User: The target is a bacterial HTH IS408-type domain-containing protein: MAKKKKRTAMRKIREILRLHFDSKSSNRQIADALQMSKTNVYNSLSRFKESELTWPIPEDMPDTELQEGI
The starting nanobody, numbered sequentially like the target, is: EVQLVESGGGLVQTGDSLRLSCAASGSTDSINYWAWFRQAPGKQRELVARVTRRGKIYYADFAKVRFTISRDTAKQTVYLQMSSLRPEDTAVYYCAVYQSSRYYWGQGTQVTVSS

Modelled complex:
Amino acid sequence: MAKKKKRTAMRKIREILRLHFDSKSSNRQIADALQMSKTNVYNSLSRFKESELTWPIPEDMPDTELQEGI
Amino acid sequence: EVQLVESGGGLVQTGDSLRLSCAASGSTDSINYWAWFRQAPGKQRELVARVTRRGKIYYADFAKVRFTISRDTAKQTVYLQMSSLRPEDTAVYYCAVYQSSRYYWGQGTQVTVSS
């Protein structure tokens, strides 16, 4: 996977998580809202759920910390 | 509903070590993240280190080599071991916990590192 594609998904990771956990949106709804594939949404959620991070995450958490934790 | 009490600050010399402690009381079962922040005079408060409920640790770049965060879950206490202290480490150090979508803060403990 190219670095550009991974960075684009990471830019959207916070919105994916918010839509999933706070709005209770389905993977299809999230994919439509963020103009992503449903597979990329699923993979992003799976990485977070398998990580040691927990939702909600602190608002000050930088992208580097989030990327390292997932 | 959670309360935090920091201790261990003080005046030390360049090169010294210092251990900060933070004890939590109250509703501690839902704490997702434990953290240390610091704030020097005239500067914005900055993260030093964070640890998750499951034990994943993150350090700010300036802290990676010289500082160690740890937890004693039985005592609901988090520690910050600081070594090789420098004058630029002078700040008020704050313990924080993240639960219920917000931070709860301790009162802060002053660390002053003289030349």
């Amino acid at each position: 996977m190219a670095k550009k594609k991974k960075r684009t998904a990471m830019r959207k990771i916070r919105e994916i998580l918010r839509l999933h956990f706070d709005s209770k949106s389905s993977n299809r709804q999230i994919a439509d809202a963020l103009q992503m594939s449903k597979t990329n949404v699923y993979n992003s959620l799976s990485r977070f759920k398998e990580s040691e991070l927990t939702w909600p995450i602190p608002e000050d958490m930088p992208d580097t910390e989030l990327q390292e934790g997932i | 509903e959670v309360q935090l009490v920091e201790s261990g600050g003080g005046l030390v010399q360049t090169g010294d070590s210092l251990r900060l402690s933070c004890a939590a009381s109250g509703s501690t079962d839902s704490i997702n993240y434990w953290a240390w922040f610091r704030q020097a005079p005239g500067k914005q408060r900055e993260l030093v280190a964070r640890v998750t409920r499951r034990g994943k640790i993150y350090y700010a770049d300036f802290a990676k080599v010289r500082f160690t965060i740890s937890r004693d879950t039985a005592k609901q206490t988090v520690y910050l071991q600081m070594s090789s202290l420098r004058p630029e480490d002078t700040a008020v150090y704050y313990c924080a916990v993240y639960q219920s979508s917000r931070y709860y803060w301790g009162q802060g403990t002053q660390v002053t590192v003289s030349s």

Model: Nothing here is measured; every structure and every effect on binding is a model's prediction.

User: In the first round, does the binder attach better after R102S?

Model: No, it is predicted to attach about as before. Neither arginine nor serine makes steady target contact from this CDR3 position, so there seems little to gain or lose. The starting design stays.

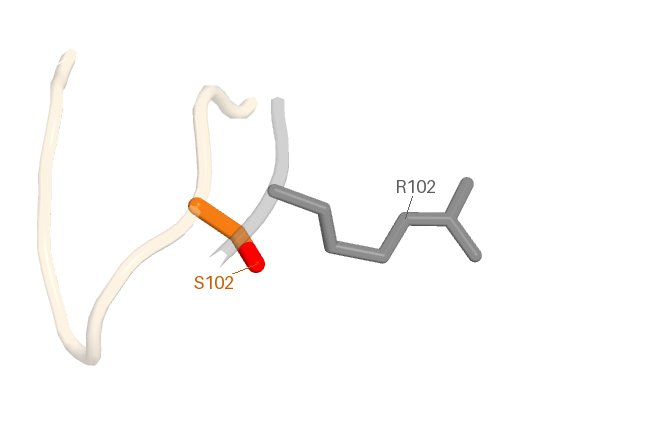
R102S has no target residue near enough to draw; close-ups show old side chains in gray, new ones in orange and target residues in blue. Each close-up shows one of several predicted models, with close polar atoms joined by dashes; the text goes by what most predictions agree on, which may be fewer bonds.

User: Tell me plainly whether Y33F with Y103P helps or harms binding.

Model: The pair helps greatly in the prediction and is carried forward. In CDR1, Phe33 still packs on the target's Ile57 and Pro58, but loses tyrosine's contact with Met61 and its hydrogen bond to the Thr54 backbone. In CDR3, Tyr103 lies against the target's Pro58 and bonds to Asp60, whereas Pro103 only grazes Glu59 and Asp60. The binder's Tyr98 takes up a hydrogen bond to Asp60. These contacts don't readily explain so large a gain, and this round cannot credit either mutation alone.

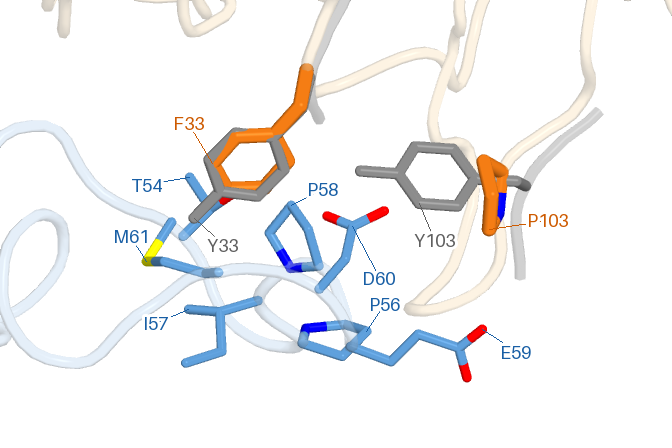
Y33F and Y103P beside the target's Thr54, Ile57, Pro58 and Asp60.

User: Could Y58H weaken the interaction?

Model: Yes, it likely weakens it severely, and the model finds no reliable pose. Tyr58 in CDR2 hydrogen-bonds to the target's Thr64 and rests against Glu65 and Glu68. The shorter histidine probably cannot span that helix surface.

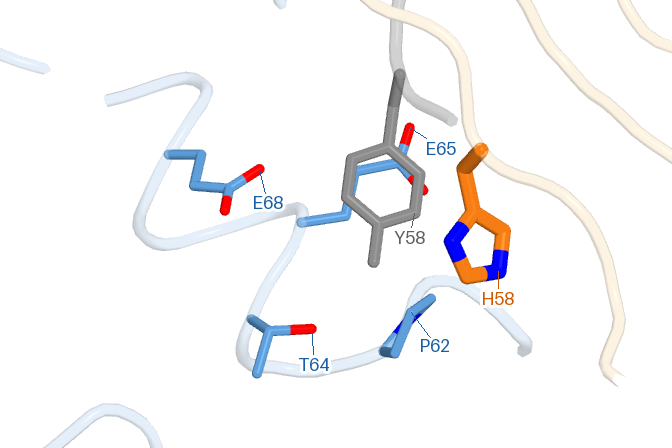
Y58H near the target's Thr64, Glu65 and Glu68.

User: I only have budget for variants that improve binding. Does R54K qualify?

Model: It doesn't; predicted binding drops sharply. Like arginine, lysine at this CDR2 position packs on the target's Glu52, and it adds a backbone hydrogen bond there. But the pose shifts: among other changes, the binder's Phe33, Arg50 and Lys56 lose packing on the target's Ile57, Pro58 and Glu52, respectively. The local contacts don't explain the drop.

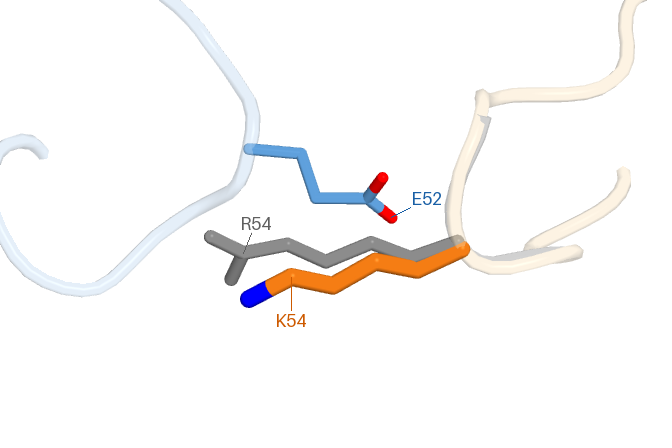
R54K by the target's Glu52, with the old binder overlaid on the new pose.

User: What is your best estimate for Y98I with P103L: stronger, weaker or unchanged?

Model: Much weaker, by this estimate, with no dependable pose. In CDR3, Tyr98 packs on the target's Pro58 and hydrogen-bonds to Asp60, a bond isoleucine cannot make. Leucine meanwhile replaces a rigid proline that hardly meets the target. Either change could contribute.

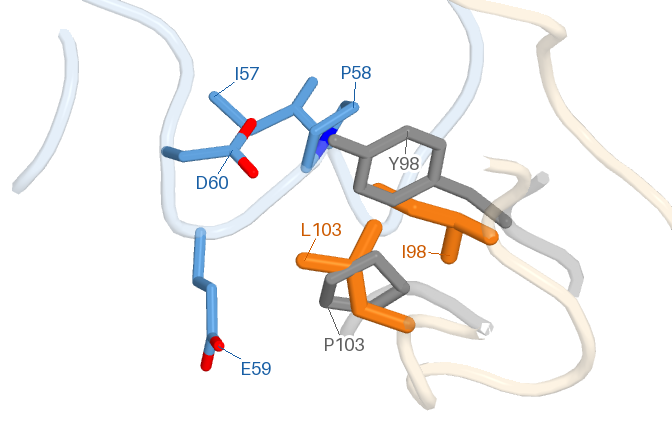
Y98I and P103L, overlaid on the earlier pose, near the target's Pro58, Glu59 and Asp60.

User: Could R50V with S101G cost the binder some grip?

Model: Yes, the predicted grip loosens drastically, leaving the pose uncertain. Arg50 in CDR2 forms salt bridges with the target's Asp60 and Glu65 and packs on Pro58; valine is short and uncharged. Ser101 in CDR3 makes a backbone-to-backbone hydrogen bond with the target's Glu59, which a more flexible glycine might unsettle. The two effects cannot be separated here.

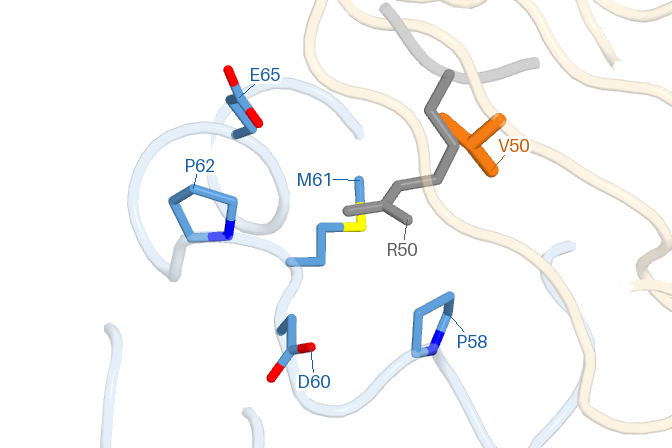
R50V near the target's Pro58, Asp60 and Glu65.

User: Does the binder attach better after R50D alone?

Model: No, it is predicted to attach far less well, and no convincing pose emerges. Aspartate removes the salt bridges to the target's Asp60 and Glu65 and puts a negative charge where it would probably repel both.

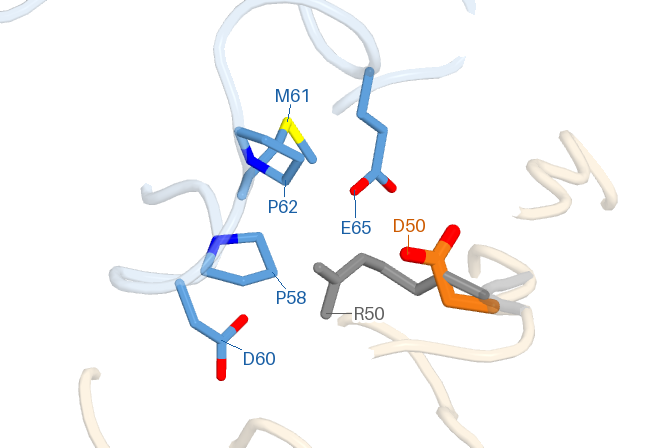
R50D, overlaid on the earlier pose, near the target's Asp60 and Glu65.

User: Does S101L help or harm?

Model: It harms predicted binding. Leucine keeps the backbone bond to the target's Glu59 but packs on Pro56 instead of Glu59, while the binder's Arg102 gains a salt bridge to Glu59. The contacts show no obvious defect, though the extra bulk may sit poorly against this target loop.

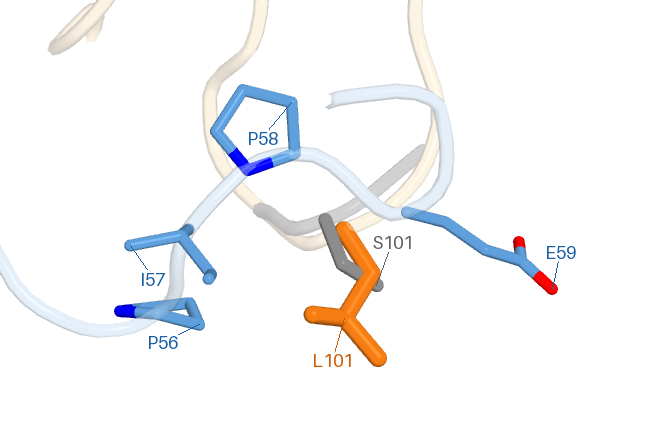
S101L beside the target's Pro56 and Glu59.

User: Could R50F with P103S weaken the interaction?

Model: Yes, it likely weakens it a great deal, and the model cannot place the binder reliably. Phenylalanine offers bulk but no charge for the target's Asp60 and Glu65. Serine may also loosen CDR3 where proline constrains it, so the blame cannot be divided.

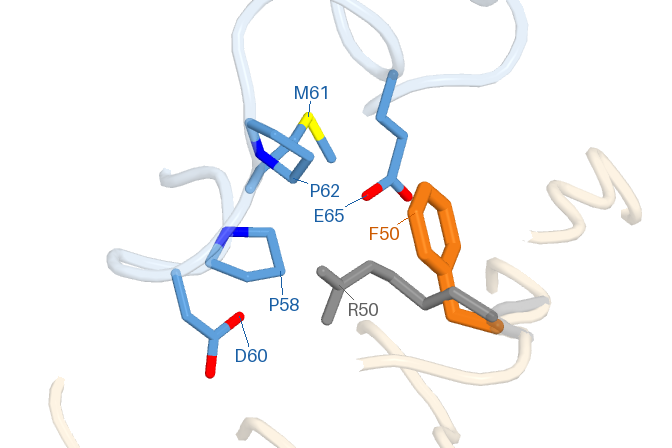
R50F, overlaid on the earlier pose, near the target's Pro58, Asp60 and Glu65.

User: Does S101N qualify for my budget?

Model: It doesn't; computed binding falls steeply. Asparagine trades the backbone bond with the target's Glu59 for hydrogen bonds to Thr54 and Pro56 and packing on Pro58. The binder shifts, with its Phe33 leaving the target's Ile57 and Pro58, and its Arg50 also leaving Pro58. The new bonds seem to come at the expense of central packing.

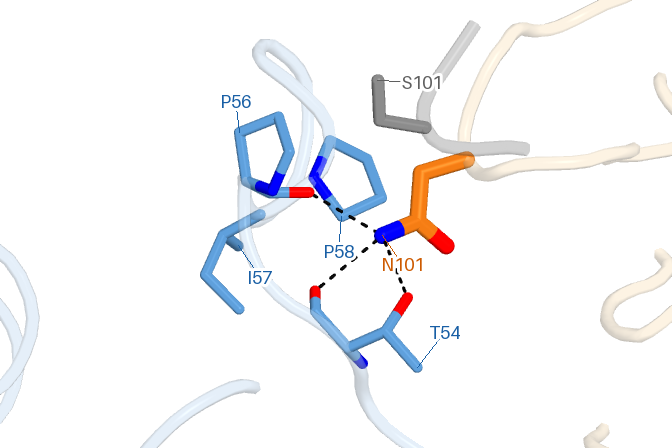
S101N near the target's Thr54, Pro56 and Pro58, with the old binder overlaid on the new pose.

User: Would you estimate that K56F strengthens, weakens or preserves binding?

Model: It strengthens it, by this estimate, and joins Y33F and Y103P in the best design so far. Lys56 in CDR2 touches only the target's Glu52. Phenylalanine keeps the backbone hydrogen bond to that residue but lays its ring against Leu53, Glu68 and Gly69, probably covering that patch better than a flexible lysine can. The binder's Tyr58 also regains packing on the target's Pro62, and its Arg102 forms a salt bridge with Glu59.

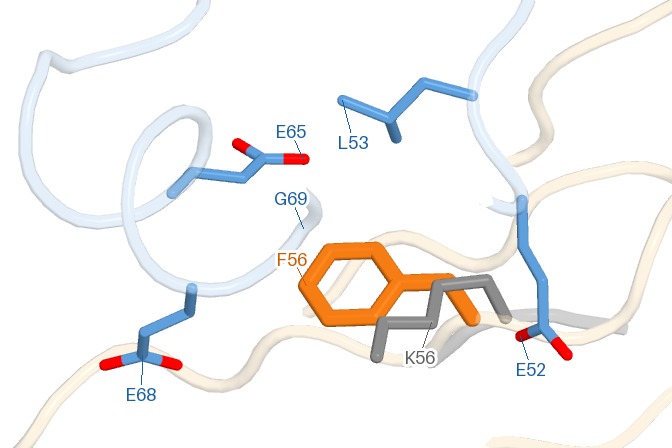
K56F among the target's Glu52, Leu53, Glu68 and Gly69.

User: Could R54Y with S101E loosen the grip?

Model: Yes, the modelled grip loosens badly, with no trustworthy pose. In the best design so far, Arg54 hydrogen-bonds to the target's Ser51 backbone and packs on Glu52. Tyrosine removes a positive charge there, while Glu101 brings a negative one near the target's Glu59. Both plausibly suit this acidic surface poorly, but neither is isolated.

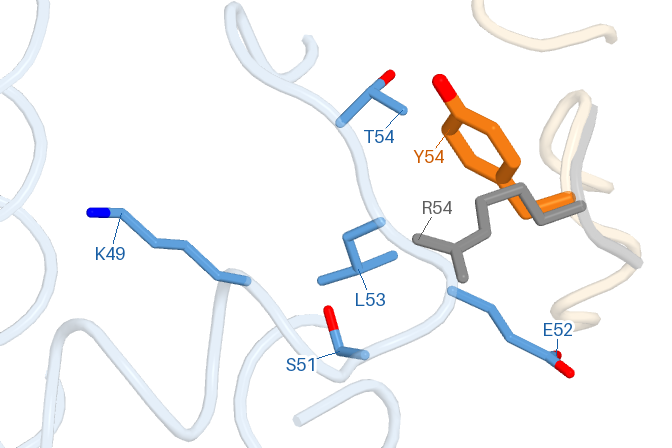
R54Y, overlaid on the earlier pose, near the target's Ser51 and Glu52.

User: With Phe56 in place, does the binder attach better after R54K?

Model: No, it is predicted to attach about as before, so Arg54 stays. Lysine preserves both the bond to the target's Ser51 backbone and the packing on Glu52. The same mutation is very costly alongside Lys56, so Phe56 may steady the pose enough to tolerate it.

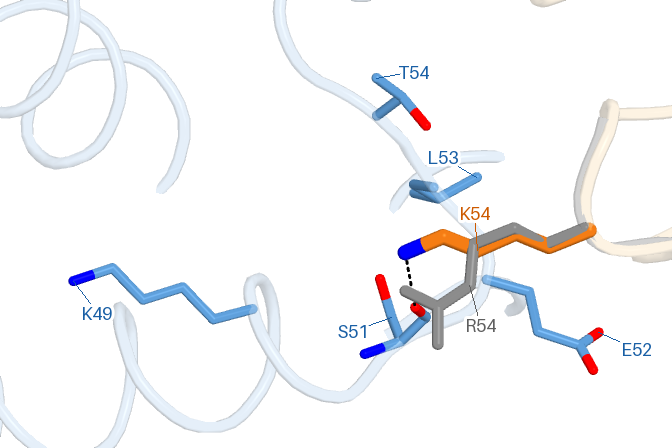
R54K beside the target's Ser51 and Glu52.

User: Does S101V help or harm?

Model: It harms binding in the model. Like leucine, valine keeps the backbone bond to the target's Glu59 and packs on Pro56 instead. The binder's Phe33 gains contact with the target's Met61, while its Tyr58 loses Pro62. Leucine, asparagine and valine together suggest that position 101 suits a small side chain.

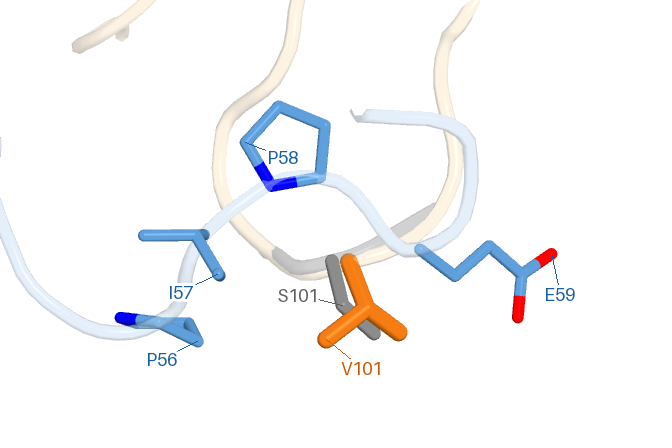
S101V beside the target's Pro56 and Glu59.

User: Could G55Y with Y58R weaken the interaction?

Model: Yes, it likely weakens it greatly, and the pose becomes unreliable. Gly55 in CDR2 only brushes the target's Glu52, but may allow a turn that tyrosine strains. Arginine removes the ring that packs on the target's Pro62, Glu65 and Glu68, along with the hydroxyl that bonds to Thr64. Either mutation could be responsible.

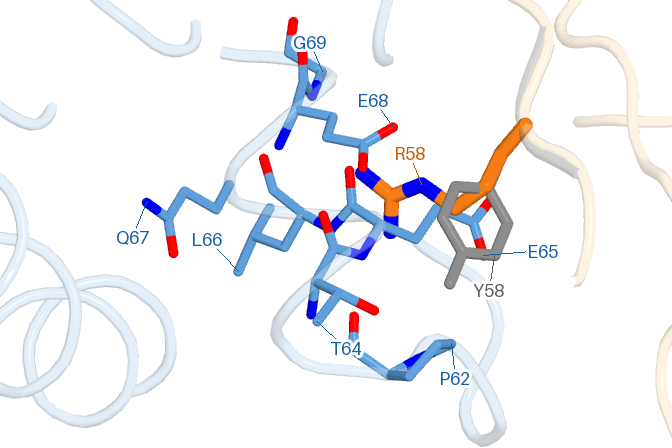
Y58R, overlaid on the earlier pose, near the target's Pro62, Thr64, Glu65 and Glu68.

User: Is R50N with R102H worth my budget?

Model: It isn't; expected binding goes far down, without a credible pose. Neutral asparagine cannot replace the salt bridges to the target's Asp60 and Glu65, and histidine probably forfeits Arg102's bridge to Glu59. Their shares are unknown, although the result fits the other replacements of Arg50.

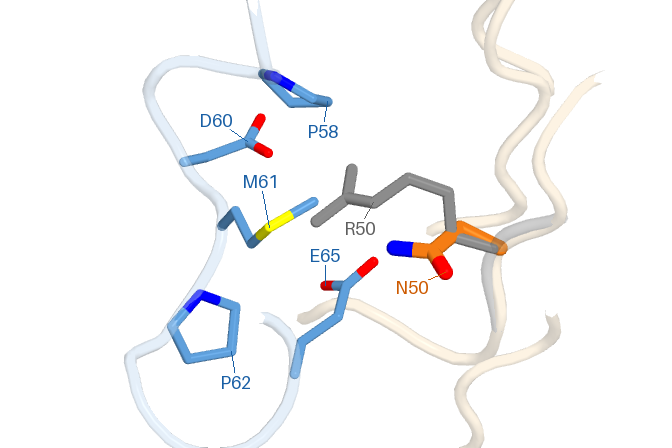
R50N, overlaid on the earlier pose, near the target's Asp60 and Glu65.

User: What is your estimate for F33Y?

Model: It strengthens binding, by this estimate, and is carried forward. Tyrosine keeps the packing on the target's Ile57 and Pro58, adds contact with Thr54 and Met61, and restores the hydrogen bond to the Thr54 backbone. That apparently outweighs the loss of the bridge between the binder's Arg102 and the target's Glu59. It also suggests that Y103P drives the gain in round two, although that mutation never appears alone.

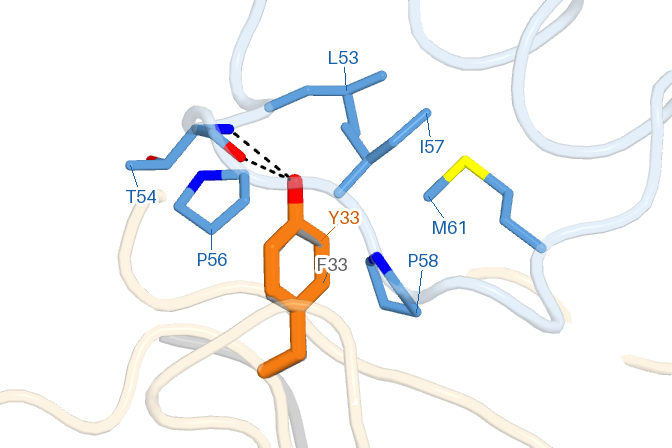
F33Y among the target's Thr54, Ile57, Pro58 and Met61.

User: Could Y98I by itself cost some grip?

Model: Yes, the predicted grip loosens markedly, and the model settles on no clear pose. Isoleucine lacks both the ring that lies on the target's Pro58 and the hydroxyl that bonds to Asp60. Losing Tyr98 is thus very costly even with Pro103 intact.

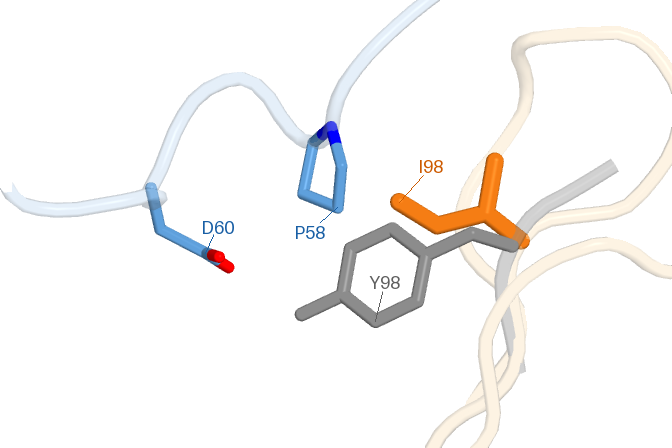
Y98I, overlaid on the earlier pose, near the target's Pro58 and Asp60.

User: Which design is best overall, and what does this target want?

Model: The best carries K56F and Y103P, with Tyr33 restored. It is predicted to bind far better than the start, with a confidently modelled interface.

Its sequence is: EVQLVESGGGLVQTGDSLRLSCAASGSTDSINYWAWFRQAPGKQRELVARVTRRGFIYYADFAKVRFTISRDTAKQTVYLQMSSLRPEDTAVYYCAVYQSSRPYWGQGTQVTVSS

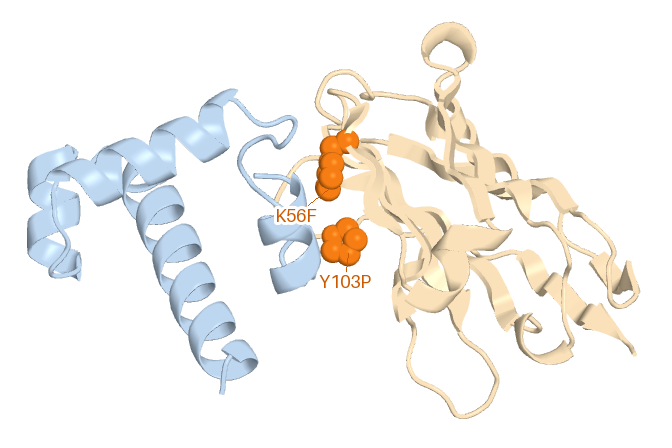
The final complex, with the target in pale blue, the binder in pale orange and side chains that differ from the start as orange spheres.

The predictions favor a positive charge flanked by aromatic rings against the target's acidic loop and the helix that follows. The binder's Arg50 supplies the charge for the target's Asp60 and Glu65. Tyrosines at binder positions 33, 58 and 98 combine ring packing with hydrogen bonds to the target's Thr54, Thr64 and Asp60, respectively, while Phe56 covers the target's Leu53, Glu68 and Gly69.

Around that core, the predictions favor a small serine at binder position 101, its backbone bonded to the target's Glu59, and probably proline at 103. Position 54 suits arginine, with lysine tolerated alongside Phe56, and position 102 appears less critical. They argue against replacing Arg50, shortening Tyr58 or Tyr98, or enlarging Ser101, even when a larger side chain makes new contacts.